# A nanobody against the helical face of a bacterial DUF4440 protein

The nanobody covers a mostly helical surface near the N terminus of a bacterial DUF4440 domain-containing protein. Leucines lie among charged side chains there, and a neighbouring strand adds an arginine and a tryptophan.

Target sequence: MKANYLEESLFRELEERLLQPDVRKSAKDVMDLLADEFIEFGSSGRVFDKQQIINSLQNERIEPLTQRSITEFKTLVLATGVVLVTYRVVKYISDEQPVHSLRSSIWKLTNARWKMVFHQGTLLRES

Starting nanobody: EVQLVESGGRLVRTGGSLRLSCAASGRTSSIVLAGWFRQAPGKEREVVAAITWKSGATWHADFVKGRFTISRDNAKNTVYLQMNSLKPEDTAVYYCAADKNGFGSKDADYWGQGTQVTVSS

Numbering is sequential along each chain and follows no antibody scheme. The structures and every effect on binding described here come from computation, not experiment. Each candidate is made from the reference, the best design so far, and compared with it.

## CDR2 on the first helix, CDR3 beside the strand

Thr52 to Asn, in CDR2, is predicted to be harmful. The threonine rests against the target's Ser9 and Leu10, whereas the asparagine candidate cannot be placed reliably. With no new contacts to read, we can only say that another polar side chain seems an inadequate replacement.

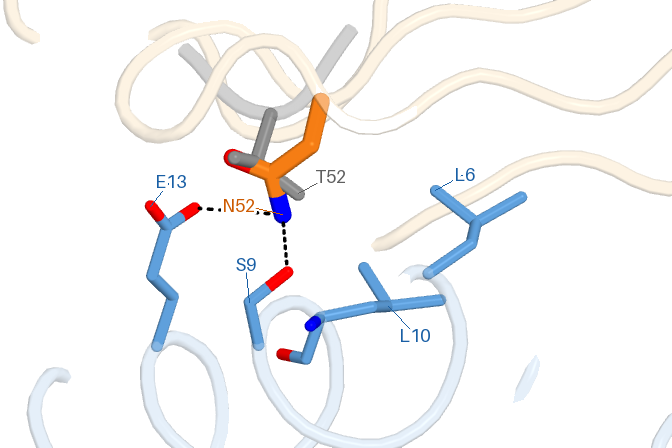
Thr52 to Asn, with the old side chain in gray, the new one in orange, and the target's Leu6, Ser9, Leu10 and Glu13 in blue. In every panel, a dashed line is a polar contact in that particular model; only those that persist from model to model count as bonds in the text.

In CDR3, Asn101 to Arg is also predicted to be harmful. Asparagine hydrogen-bonds to the backbone of the target's Asp32 and Trp114 while lying against Arg113. No dependable pose emerges with arginine, which is plausibly too long for those bonds and brings positive charge toward Arg113.

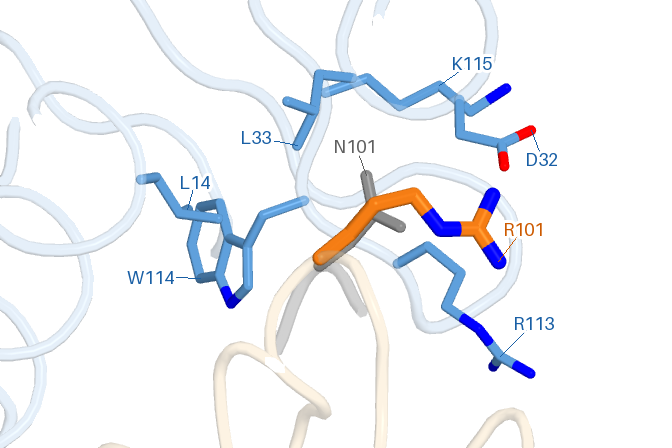
Asn101 to Arg near the target's Asp32, Arg113 and Trp114.

The prediction for Thr52 to Leu is harmful as well. The packing against the target's Ser9 and Leu10 gives way to an uncertain pose. Leucine and asparagine differ in polarity, but both are larger than threonine and lack its beta branch, so shape may be what matters.

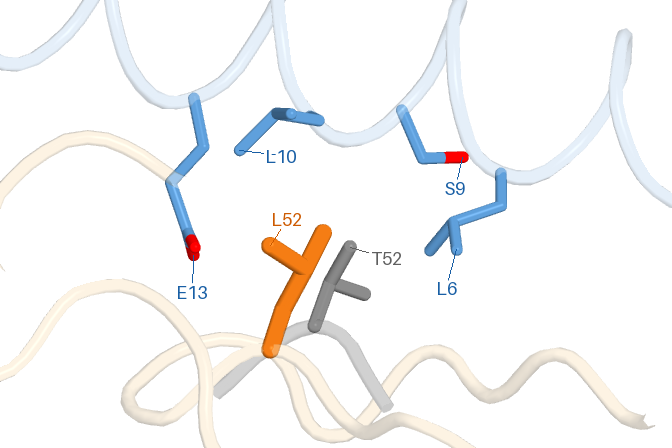
Thr52 to Leu beside the target's Leu6, Ser9, Leu10 and Glu13.

Changing Asn101 to Phe is predicted to do harm. The model finds no convincing placement, and a phenyl ring could not reproduce the amide's hydrogen bonds to the target's backbone. The starting design remains the reference.

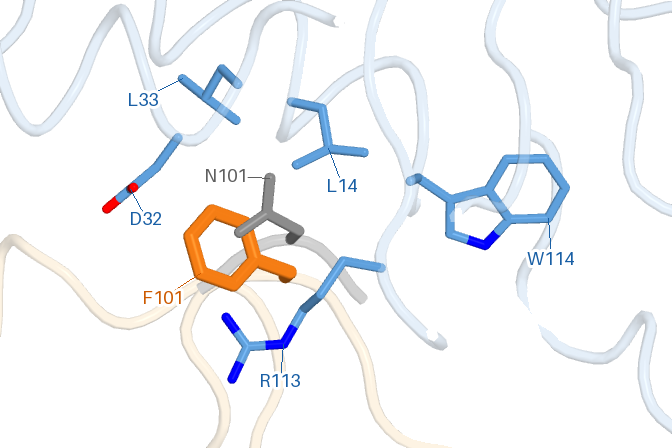
Asn101 to Phe among the target's Leu14, Asp32, Leu33, Arg113 and Trp114.

Ala57 to Ser in CDR2, together with Gly104 to Leu in CDR3, is predicted to be helpful. Alanine only grazes the target's Leu6 and Ser9, while serine adds a hydroxyl and hydrogen-bonds to Ser9. Position 104 trades faint contact with the target's Leu109 and Ala112 for equally faint contact with Tyr5.

Elsewhere, the binder's Ser29 gains a hydrogen bond to the target's Asp22, and its Asn101 and Phe103 settle against the target's Trp114 and Ala112, respectively. Asn101 gives up its bond to the target's Asp32. The new serine bond is an attractive explanation, but neither substitution is tested alone. Both enter the reference.

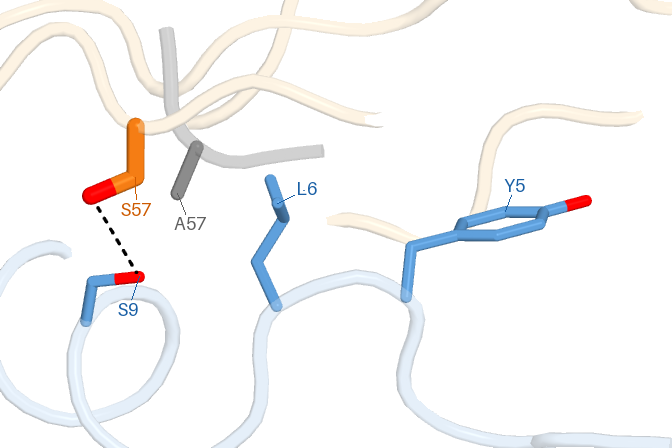
Ala57 to Ser with the target's Tyr5, Leu6 and Ser9.

## Around the target's Glu13 and Leu14

Val32 to Lys, in CDR1, is predicted to be very harmful. Valine sits against the target's Glu13 and Leu14, and the lysine candidate has no reliable pose. A nearby glutamate might seem to invite a positive charge, but this spot probably needs a compact, nonpolar side chain against the leucine.

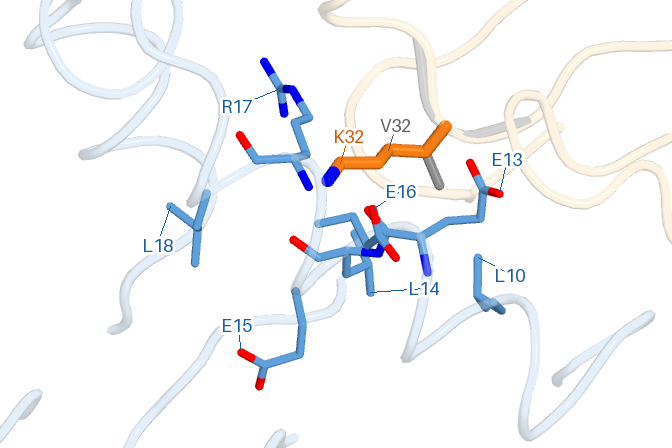
Val32 to Lys, laid onto the earlier design's pose, near the target's Glu13, Leu14 and Arg17.

Lys54 to Tyr, in CDR2, is predicted to be very helpful. Lysine lies against the target's Glu13 and hydrogen-bonds to Gln20. Tyrosine gives up that bond but keeps the backbone bond to Glu13, and spreads across Glu13, Glu16, Arg17 and Gln20. These polar target residues have aliphatic stems, which likely make a good bed for an aromatic ring. The binder's Val47 and Leu104 also gain packing against the target's Tyr5. This candidate becomes the reference.

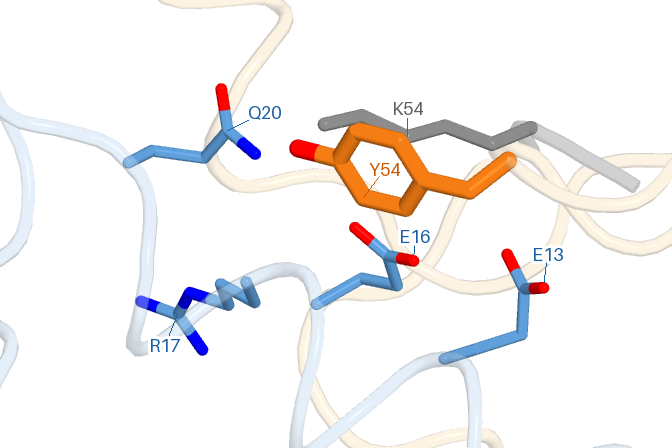
Lys54 to Tyr with the target's Glu13, Glu16, Arg17 and Gln20.

## CDR3 and the target's Arg113

For Asp109 to Gln, in CDR3, the predicted effect is very harmful. In these models both side chains merely brush the target's Arg113, so the local contacts do not explain the result. Farther off, the binder's Arg27 loses a hydrogen bond to the backbone of the target's Asp22, and packing at the target's Gln20 and Tyr5 is reduced.

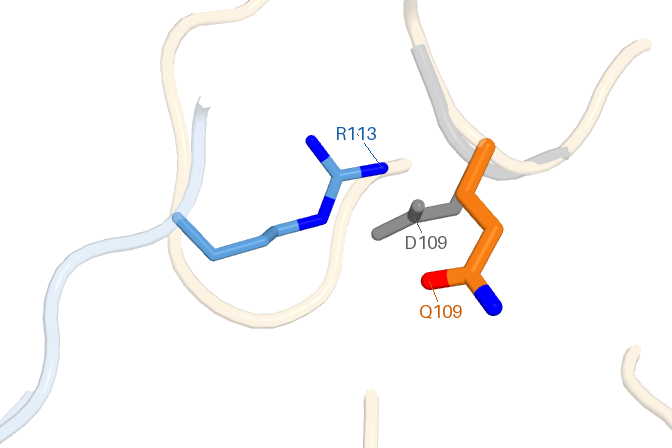
Asp109 to Gln beside the target's Arg113, with the old binder laid onto the new pose.

Pairing Lys100 to Trp with Asn101 to Tyr is predicted to be very harmful too. Lys100 leans on the target's Arg17 and makes a backbone hydrogen bond to it, while tryptophan finds no lasting contact. Tyr101 touches the target's Leu10, Ala112, Arg113 and Trp114 but lacks the bond to the Trp114 backbone. The pose shifts, and CDR1 loses its hydrogen bonds to the target's Asp22. The added bulk may be displacing the binder, though this candidate cannot divide the blame.

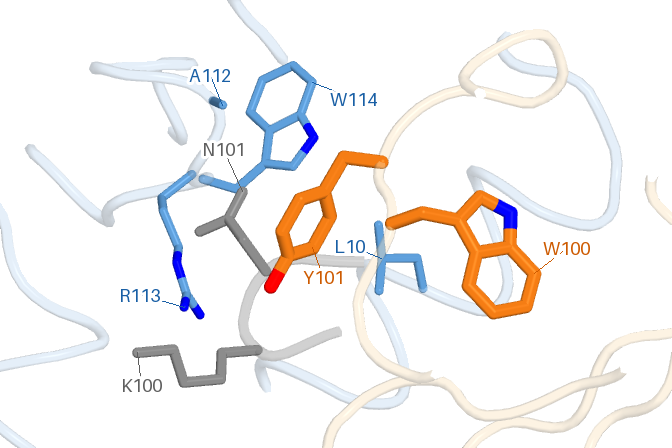
Asn101 to Tyr and Lys100 to Trp, with the target's Leu10, Ala112, Arg113 and Trp114 and the old binder laid onto the new pose.

## The tip of CDR2

Tyr54 to Asp is predicted to do considerable harm. Aspartate keeps the backbone bond to the target's Glu13 and even forms a salt bridge with Arg17. However, it places negative charge beside Glu13 and gives up the packing on Glu16, Arg17 and Gln20. The salt bridge apparently cannot repay those costs.

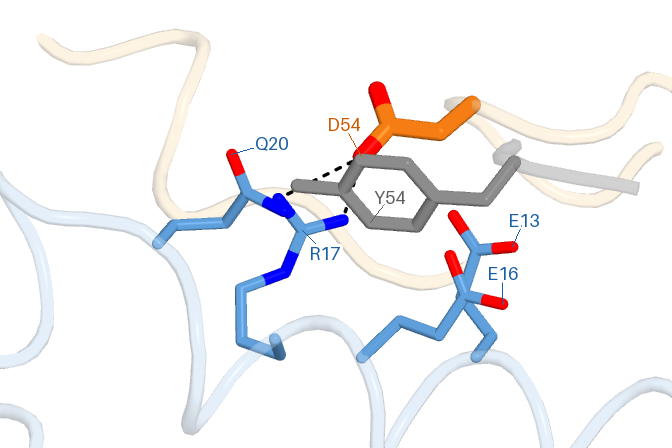
Tyr54 to Asp facing the target's Glu13, Glu16, Arg17 and Gln20.

Next door, Ser55 to Tyr is predicted to be helpful. Serine hydrogen-bonds to the target's Glu13 through both backbone and side chain. Tyrosine retains the backbone bond, reaches along the target's Arg12 and Glu16, and hydrogen-bonds to Glu16. Meanwhile the binder's Thr52 picks up a bond to Glu13, perhaps replacing the one serine supplied. Again a ring seems to suit the long side chains of this helix, and Tyr55 joins the reference.

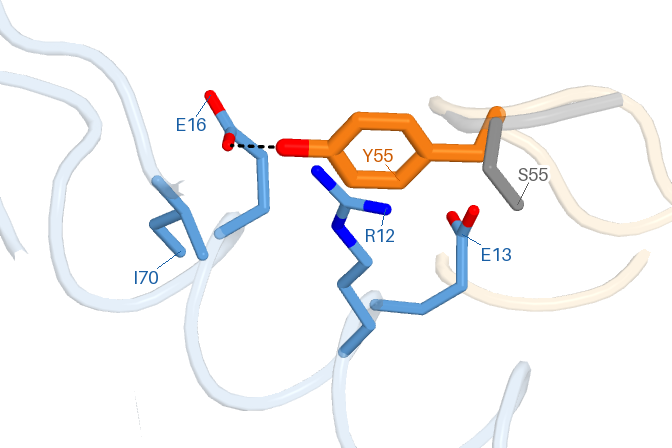
Ser55 to Tyr with the target's Arg12, Glu13, Glu16 and Ile70.

The candidate with Tyr54 to Gly comes out as very harmful in the prediction. The backbone bond to the target's Glu13 survives, but all the ring's packing disappears, and the binder's Thr52 and Trp53 lose their own bonds to Glu13. Since glycine adds no charge, this points to the ring itself, possibly both as a contact and as a support for the loop.

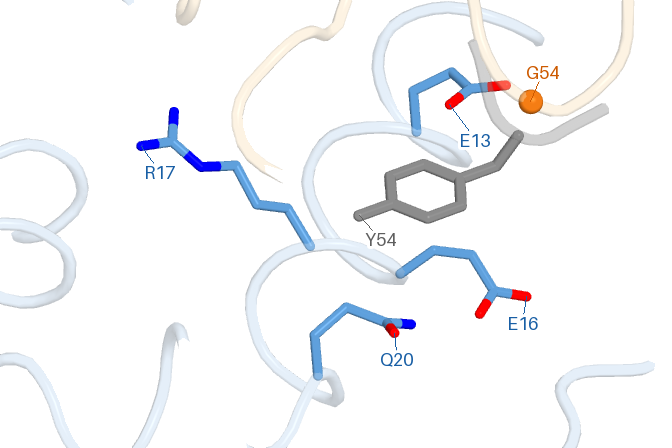
Tyr54 to Gly opposite the target's Glu13, Glu16, Arg17 and Gln20.

## The strand and the rim of the interface

Back in CDR3, Asn101 to Asp is predicted to be very harmful. Aspartate forms a salt bridge with the target's Arg113, but loses the packing against Arg113 and Trp114 and the bond to the Trp114 backbone. The two side chains are nearly the same size, so the amide's neutrality or its ability to donate a hydrogen bond probably matters.

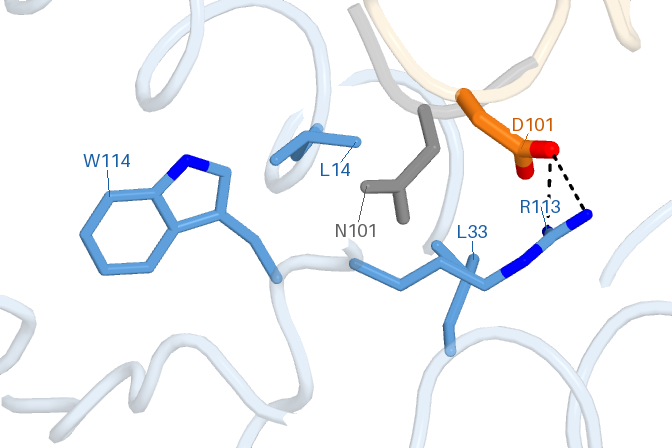
Asn101 to Asp among the target's Leu14, Leu33, Arg113 and Trp114.

Together, Tyr54 to Glu and Trp59 to Ile, both in CDR2, are predicted to be very harmful. Isoleucine still meets the target's Tyr5 and Leu6, as tryptophan does. Glutamate holds on to the target's Glu13 but no longer covers Glu16, Arg17 or Gln20. The other replacements of Tyr54 make the missing ring the likelier cause, although a cost from Ile59 cannot be excluded.

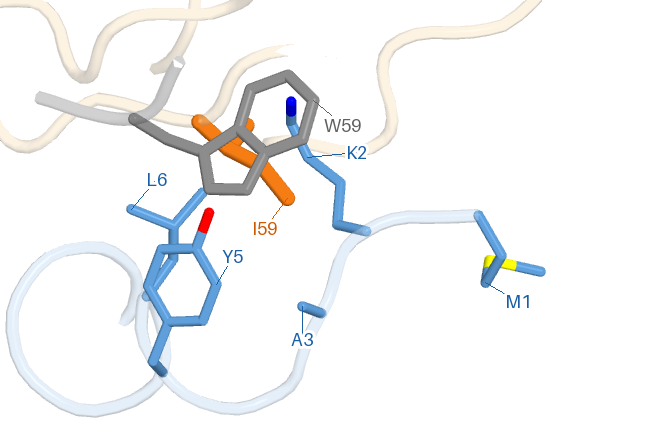
Trp59 to Ile near the target's Met1, Tyr5 and Leu6.

Trp59 to Glu combined with Asp109 to Tyr is predicted to be harmful. Glutamate stays against the target's Tyr5 and Leu6 and adds a hydrogen bond to the Leu6 backbone. Position 109 hardly reaches the target's Arg113 with either side chain. The contacts offer no clear explanation, and either substitution could be responsible.

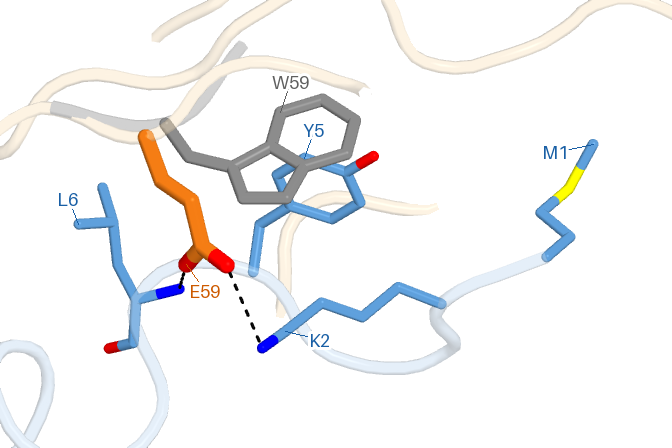
Trp59 to Glu near the target's Met1, Lys2, Tyr5 and Leu6.

In CDR1, Ser30 to Glu has a harmful predicted effect. The backbone hydrogen bond to the target's Arg17 persists, but the new carboxylate lies close to the target's Asp29. Repulsion between the two is the simplest reading.

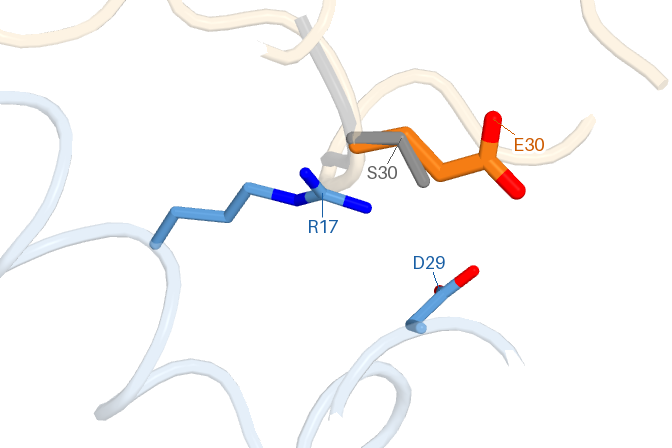
Ser30 to Glu with the target's Arg17 and Asp29.

On its own, Asn101 to Tyr is predicted to be very harmful. Tyrosine hydrogen-bonds to the target's Asp32 and lies against Asp32 and Arg113, but loses both the packing and the backbone bond at Trp114. As with aspartate, a new polar contact appears to be a poor exchange for that attachment to the strand, so the reference keeps Asn101.

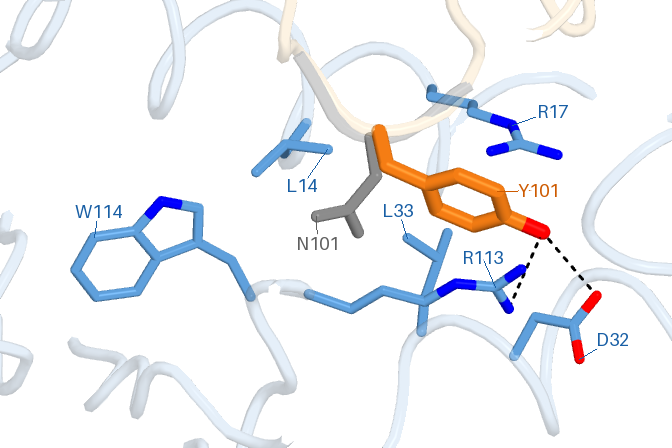
Asn101 to Tyr among the target's Arg17, Asp32, Arg113 and Trp114.

## The whole interface

The best design carries Lys54 to Tyr, Ser55 to Tyr, Ala57 to Ser and Gly104 to Leu. It is predicted to bind far better than the starting nanobody, and its interface is modelled with confidence.

Final nanobody: EVQLVESGGRLVRTGGSLRLSCAASGRTSSIVLAGWFRQAPGKEREVVAAITWYYGSTWHADFVKGRFTISRDNAKNTVYLQMNSLKPEDTAVYYCAADKNGFLSKDADYWGQGTQVTVSS

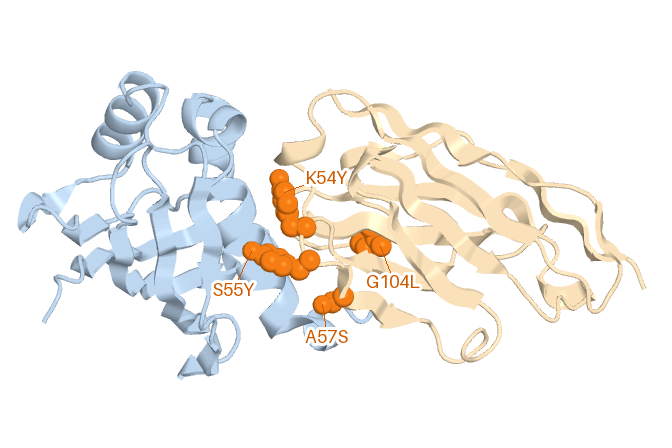
The final complex, with the target in pale blue, the binder in pale orange and the side chains that differ from the start as orange spheres.

The predictions favor a binder that lays aromatic rings along the target's first helix. Tyrosines at positions 54 and 55 cover its face from Arg12 to Gln20, while the CDR2 backbone hydrogen-bonds to the target's Glu13. Nearby, the binder does best with compact side chains, threonine at 52 and valine at 32. In CDR3, asparagine at 101, bonded to the backbone of the target's Trp114, is preferred over every replacement tried.

The binder's Ser57 and Leu104 are supported only as a pair. Its Asp109 is worth keeping although the contacts do not show why, and Trp59 is a sensible choice against the target's Tyr5 and Leu6, though it is never varied alone.

The predictions argue against acidic side chains at binder positions 30, 54 and 101, lysine at 32, and extra bulk at 52 or 101. On this charged surface, they favor broad packing and hydrogen bonds involving the backbone over a new salt bridge gained at their expense.